# Editing a nanobody against 6-carboxy-5,6,7,8-tetrahydropterin synthase

The target, bacterial 6-carboxy-5,6,7,8-tetrahydropterin synthase: MYRINKEFHFSASHQLTHLPEDHQCARMHGHNYVVVVELAQRELNADGFVRDYHELKPLKTYIDDEFDHRHLNNVLNVVSTAENLARHFFDWCAARWPETAAVKVSETPKTWAEYRPRPLEYPKYLAPRYRAKAR

The starting nanobody: QVQLQESGGGLVQAGGSLRLSCAASRSISIFNFMNWYRQPPGMQRELVATIAGFGETDYADSVKGRFTISRDRARNTVYLQMNSLKPEDTGVYYCNALRLAPTGFGLYEYWGQGTQVTVSS

The two are predicted to dock like this:
Amino acid sequence: MYRINKEFHFSASHQLTHLPEDHQCARMHGHNYVVVVELAQRELNADGFVRDYHELKPLKTYIDDEFDHRHLNNVLNVVSTAENLARHFFDWCAARWPETAAVKVSETPKTWAEYRPRPLEYPKYLAPRYRAKAR
Amino acid sequence: QVQLQESGGGLVQAGGSLRLSCAASRSISIFNFMNWYRQPPGMQRELVATIAGFGETDYADSVKGRFTISRDRARNTVYLQMNSLKPEDTGVYYCNALRLAPTGFGLYEYWGQGTQVTVSS
Repeated sequence: MYRINKEFHFSASHQLTHLPEDHQCARMHGHNYVVVVELAQRELNADGFVRDYHELKPLKTYIDDEFDHRHLNNVLNVVSTAENLARHFFDWCAARWPETAAVKVSETPKTWAEYRPRPLEYPKYLAPRYRAKAR
Repeated sequence: QVQLQESGGGLVQAGGSLRLSCAASRSISIFNFMNWYRQPPGMQRELVATIAGFGETDYADSVKGRFTISRDRARNTVYLQMNSLKPEDTGVYYCNALRLAPTGFGLYEYWGQGTQVTVSS
């Protein structure tokens, strides 16, 4: 199994309003986020890649346009925990690159949240929410 | 549009082997998952094996170590190698493919018509 990773960065503010008011994260604050996308494949393409790193540029554009220097409460429909960000970026990447195996999100240099679905389980989480149309 | 066609079913004695194929009318590289299901006589359809677009595989406990899912991207085909077959493996085997919608909302699901596998004792 071949695996590749690419790092993306953004800075954003957020507020976890579902937490008690005396919790530090319940107040508005910011982070320098790191997003790491893992792509995996058993076989390399004709050029010897899982996928050319250059093809991941749309994710950089998405992050730069919609996340960087934003207030995440205005960007997301879910609470902006690192876990929910990891799932969000996973779903975004998987819709574009079926080789997407995991996404990690860091809010600090010492902490990481990862979303890495099991193949048997991931379709179950999608089926009720994403069966809007058959093509 | 996507069409899936299974082949390779048939009658086989217990302990035997079969290889099922699922040919897709489009590149299988677009699918987030390709799956094999089976429907035993008088029972509900059950997931047997899955292969993710990221190359990882998973299996139902009842077939682990006996069945192997694989794909050939050049031939747009997914395979199920079934070894050490048992009478309880009898049923209609279906190919299934899942694709996340490019908009980020929705899931497209595609099914084949099925191929009969019969394992005699």

The nanobody's CDR2 lay against target residues Ala40–Arg42, Pro98–Ala101, Pro119 and Leu120. CDR1 and CDR3 reached the target's helical Ala94 and Ala95 and its Tyr122–Arg131 stretch. Numbering is sequential along each chain.

All structures and changes in binding were computed, with no laboratory measurement. Each design was made from the template, the best nanobody so far, and compared with it.

## Leucine in place of Gly106, lysine in place of Leu107

In CDR3, Leu107 rested on target Tyr130, which Gly106 only grazed. The edits were predicted to be tolerated, without displacing the template. Neither new residue held a steady contact, suggesting that this packing contributed little.

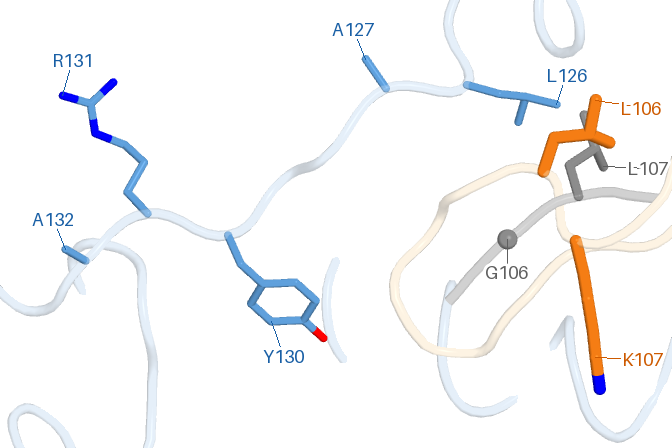
Lys107 and Leu106 near target Tyr130, with old side chains gray, new ones orange and target residues blue. In every panel, a dashed line is a polar contact in that particular model; the discussion ignores those that don't recur across predictions.

## Valine in place of Ala52, asparagine in place of Gly53

In CDR2, Ala52 touched target Pro119, and the Gly53 backbone hydrogen-bonded to target Gln41. This design was inferior by the score. Both contacts survived, and Asn53 added a bond to Gln41 and packing against target Pro98. However, neighboring Phe54 lost its hold on target Pro98 and Pro119, so the added bulk may have displaced the loop.

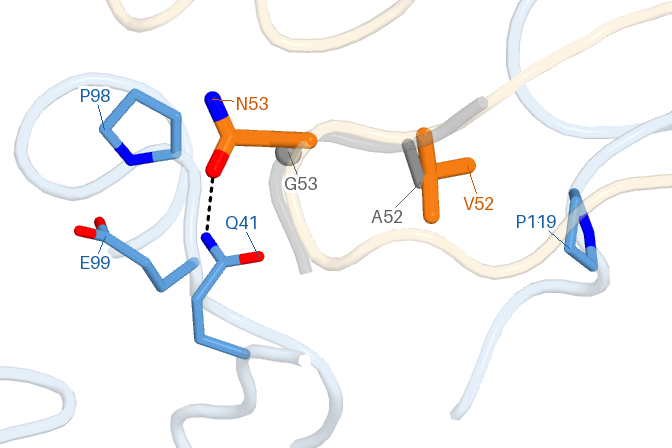
Asn53 and Val52 beside target Gln41, Pro98 and Pro119.

## Leucine in place of Phe54, glycine in place of Leu107

Phe54 in CDR2 lay against target Ala40, Glu99–Ala101 and Pro119, with a backbone bond to Pro98. Binder Leu107 touched target Tyr130. The pair was expected to enhance affinity, and this design became the template.

In a shifted pose, Leu54 retained target Ala40, Glu99 and Ala101 and moved its backbone bond to Arg42, while Gly107 brushed target Leu126. A smaller side chain may have fitted position 54 better, although neither edit was tested alone.

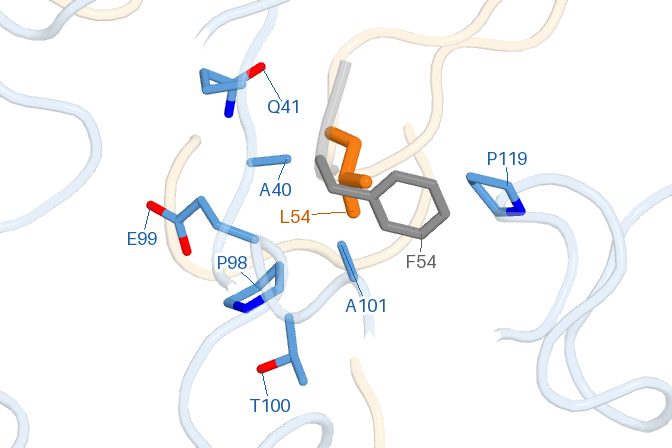
Leucine in place of Phe54, among target Ala40, Glu99 and Ala101.

## Proline in place of Thr50, aspartate in place of Gly106

Thr50 in CDR2 now touched target Pro128, and the Gly106 backbone bonded to target Tyr125. Predicted binding hardly changed, and the template stayed. Pro50 met target Leu120 as well as Pro128, while binder Asp58 lost Leu120, perhaps an even exchange. Asp106 preserved the backbone bond.

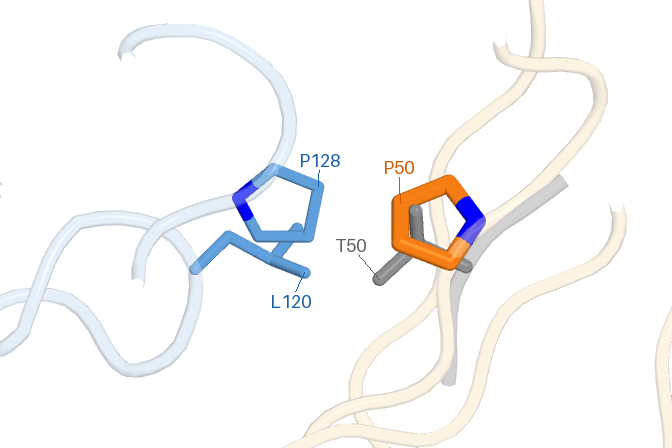
Proline in place of Thr50, beside target Leu120 and Pro128.

## Tryptophan in place of Leu100, proline in place of Gly104

In CDR3, Leu100 sat among target Ala94, Ala95, Pro123 and Leu126, and the Gly104 backbone bonded to target Tyr125. The edits were predicted to be severely damaging, and no reliable complex emerged. Tryptophan's double ring may have been too large, or proline too restrictive for the loop.

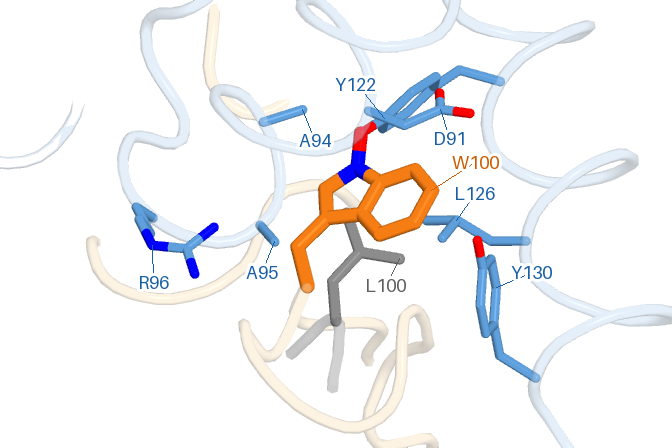
Tryptophan in place of Leu100, near target Ala94, Ala95 and Leu126.

## Isoleucine in place of Asn35, lysine in place of Leu100

Asn35 in CDR1 touched target Pro128, while Leu100 occupied its nonpolar patch. These edits were expected to reduce affinity sharply. The nanobody could not be placed with confidence. Burying lysine's charge was a plausible cost, though Ile35 may also have contributed.

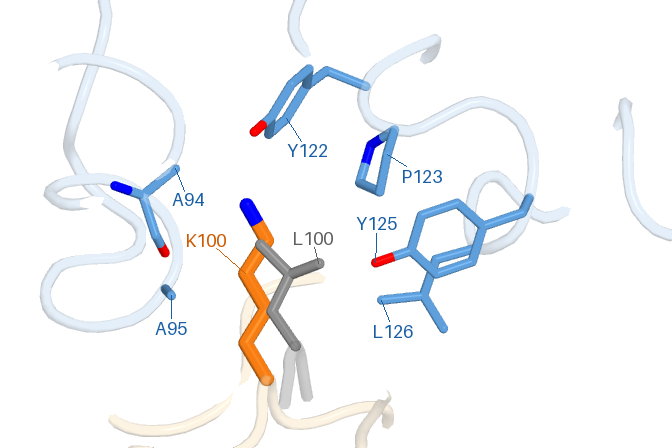
Lysine in place of Leu100, overlaid on the template's pose near target Ala94 and Leu126.

## Asparagine in place of Leu54, glutamate in place of Arg99

Leu54 contacted target Ala40, Glu99, Ala101 and the Arg42 backbone, whereas Arg99 in CDR3 only skimmed target Leu126. By the score, the design was far inferior. It gave no dependable structure, so contacts could not distinguish the effect of polarity at 54 from that of charge reversal at 99.

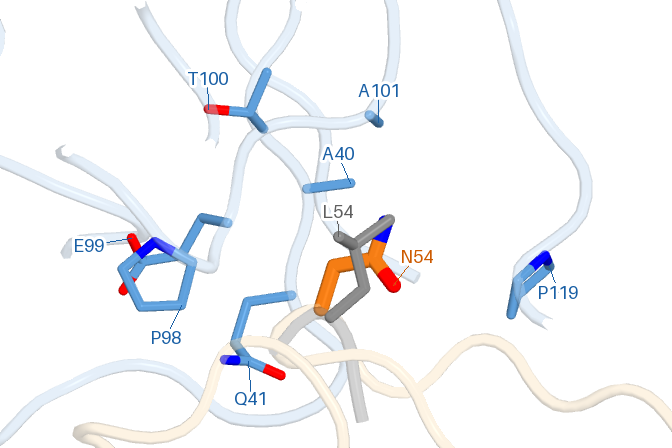
Asparagine in place of Leu54, near target Ala40, Glu99 and Ala101.

## Isoleucine in place of Phe33, asparagine in place of Leu54

Phe33 in CDR1 spanned target Leu120, Tyr122 and Leu126–Pro128, and binder Leu54 sat as before. This combination was predicted to boost binding and was carried forward.

The pose moved, bringing Ile33 against target Leu120 and Pro123 and breaking several contacts with Pro128. Asn54 kept the backbone bond to target Arg42 and touched Glu99 and Pro119. Asparagine was therefore acceptable here, which cast suspicion on Glu99 in the preceding design, unless Ile33 was compensating.

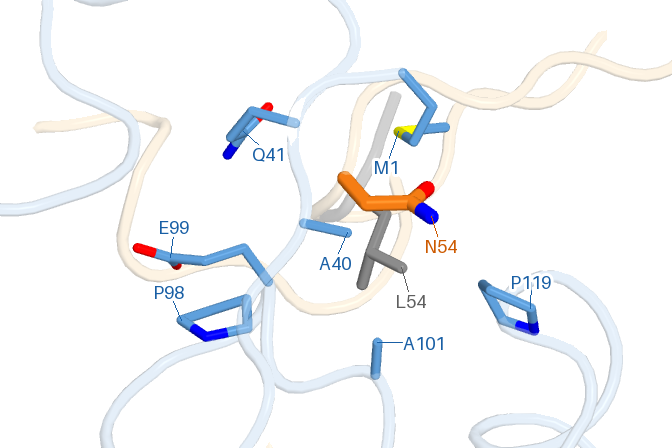
Asparagine in place of Leu54, near target Glu99 and Pro119.

## Tyrosine in place of Phe31, asparagine in place of Gly53

Phe31 in CDR1 grazed target Pro98, and Gly53 bonded to target Gln41. The edits were predicted to diminish binding. Tyr31 remained peripheral, while Asn53 again added contacts with Gln41 and Pro98. Both designs containing Asn53 had fallen behind, hinting that glycine's backbone freedom mattered more than extra contacts.

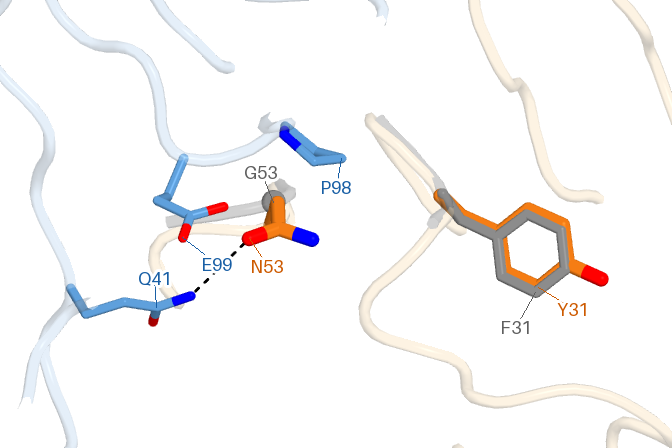
Asn53 and Tyr31 beside target Gln41 and Pro98.

## Leucine in place of Asn32, asparagine in place of Glu109

Asn32 in CDR1 hydrogen-bonded to the backbone of target Ala94 and touched Pro98. Glu109 in CDR3 skimmed target Tyr130–Ala132. A large reduction in affinity was expected from these edits. In an altered pose, Leu32 met target Pro98 and Tyr122, and Asn109 had no steady partner. Leucine's side chain cannot hydrogen-bond, so losing the Ala94 bond was a likely cost.

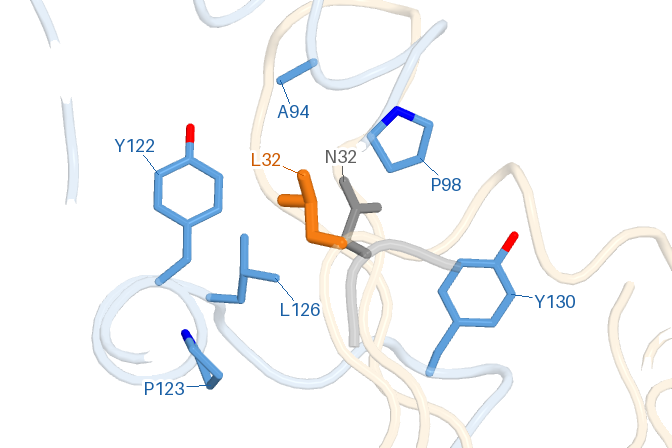
Leucine in place of Asn32, near target Ala94, Pro98 and Tyr122.

## Serine in place of Asp58, leucine in place of Glu109

Asp58 in CDR2 lightly touched target Leu120, and Glu109 bordered target Tyr130–Ala132. The pair was predicted to be very damaging, leaving no trustworthy pose. Such faint contacts did not explain the result, although removing two negative charges near an arginine- and lysine-rich target segment may have mattered.

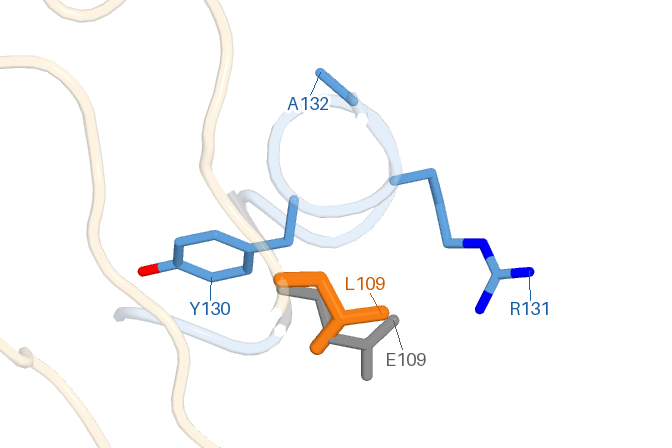
Leucine in place of Glu109, overlaid on the template's pose near target Tyr130–Ala132.

## Glutamate in place of Ala52, tyrosine in place of Thr57

In CDR2, Ala52 rested on target Pro119 and Leu120, while Thr57 brushed target Arg42 and Leu120. The design was markedly inferior by the score. Glu52 touched target Pro119 and Pro123 and bonded to the Leu120 backbone, and Tyr57 met target Arg42. Yet the pose shifted, and binder Asn54 lost Pro119. As with valine, position 52 may have lacked room.

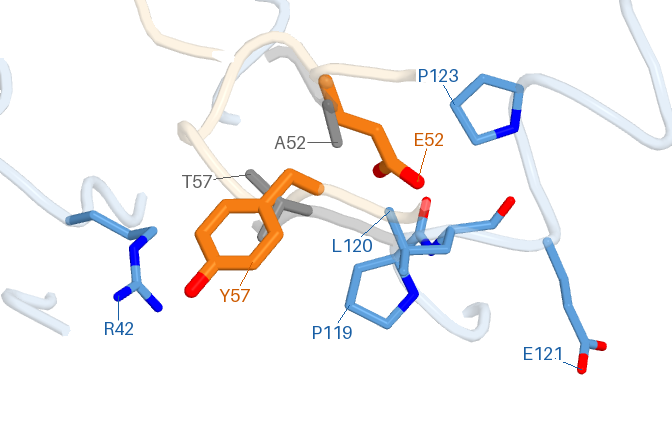
Glu52 and Tyr57 near target Arg42, Pro119 and Leu120.

## Leucine in place of Phe31, asparagine in place of Tyr108

Phe31 scarcely reached target Pro98, and Tyr108 in CDR3 grazed target Tyr130. The edits were predicted to diminish binding greatly, and the placement became uncertain. Target contacts offered no explanation, but either ring might have supported the nanobody's own loops.

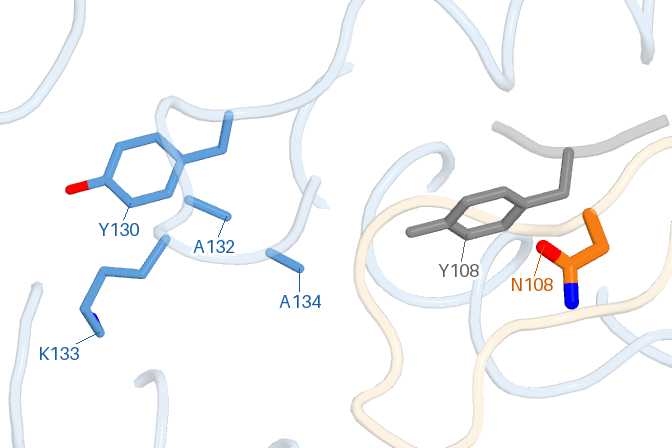
Asparagine in place of Tyr108, near target Tyr130 and Ala132.

## Serine in place of Leu100, tyrosine in place of Gly104

Leu100 lay against target Ala94, Ala95, Tyr122 and Leu126, and the Gly104 backbone now bonded to target Arg129. Expected affinity fell steeply, with no convincing complex. Serine may have left the nonpolar patch uncovered, or the loop may have needed glycine at 104.

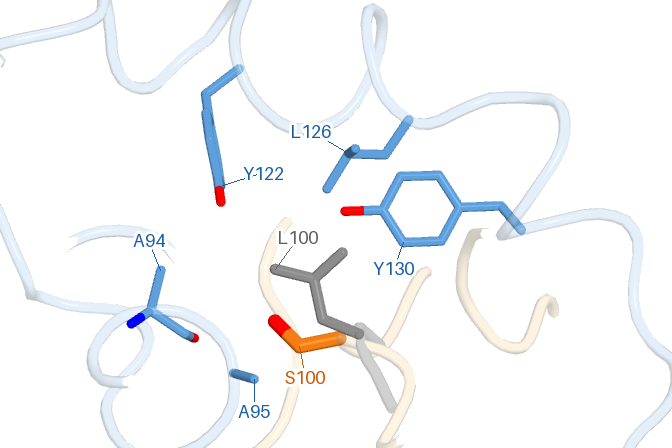
Serine in place of Leu100, overlaid on the template's pose near target Ala94 and Tyr122.

## Valine in place of Ile33, tyrosine in place of Leu100

Ile33 touched target Leu120 and Pro123, and Leu100 covered the same patch as before. The edits were predicted to be advantageous and were kept.

Tyr100 retained leucine's partners, added target Pro123 and hydrogen-bonded to its backbone. As the pose shifted, Val33 met target Tyr122, and binder Leu47 and Thr50 regained target Leu120. Tyrosine probably suited the patch by pairing a nonpolar ring with a hydroxyl, although its contribution could not be separated from valine's.

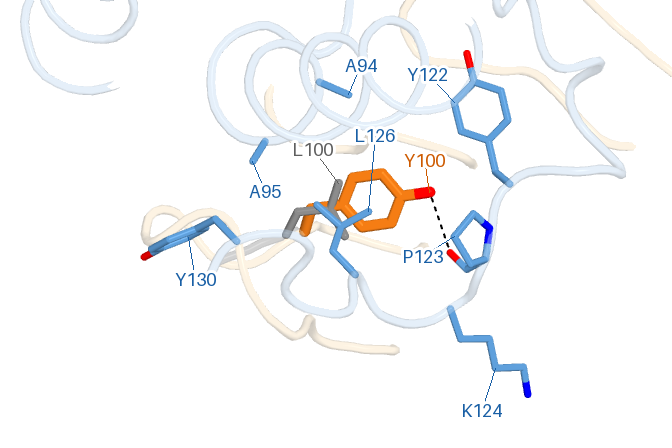
Tyrosine in place of Leu100, among target Ala94, Ala95, Pro123 and Leu126.

## The final design and the target's preferences

This last design was the best overall: QVQLQESGGGLVQAGGSLRLSCAASRSISIFNVMNWYRQPPGMQRELVATIAGNGETDYADSVKGRFTISRDRARNTVYLQMNSLKPEDTGVYYCNALRYAPTGFGGYEYWGQGTQVTVSS

Carrying Val33, Asn54, Tyr100 and Gly107, it was far superior to the start by the score, and its interface was confidently predicted.

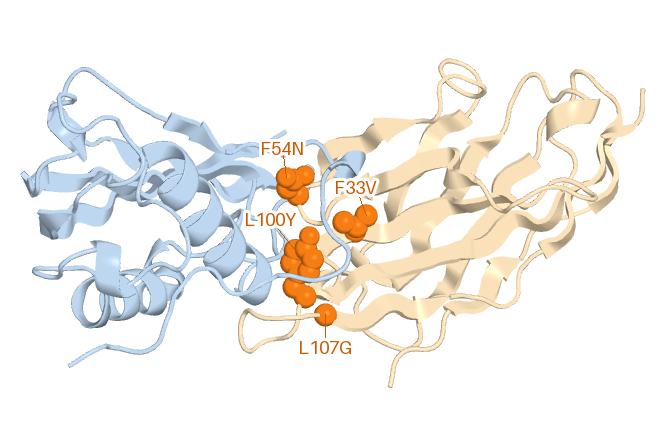
The final complex, with the target pale blue, the nanobody pale orange and side chains that differ from the start as orange spheres.

Because edits came in pairs, preferences at single positions remained inferences. The predictions favored tyrosine, or otherwise leucine, at binder position 100, between the target's Ala94–Ala95 and its Tyr122–Leu126 loop. Nearby, they favored a compact branched side chain at 33 and Asn32 to bond to the target backbone.

In CDR2, they favored small Ala52 and Gly53, with leucine or asparagine at 54. Charged binder residues completed the modelled interface: Glu56, Asp58, Arg73 and Glu109 formed salt bridges with target Arg3, Arg118, Glu43 and Lys124, respectively.

Binder positions 50, 106 and 107 accepted change. The predictions disfavored designs that enlarged 52 or 53, put tryptophan, lysine or serine at 100, reversed the charge at 99, or replaced Phe31, Asn32, Asp58, Gly104, Tyr108 or Glu109.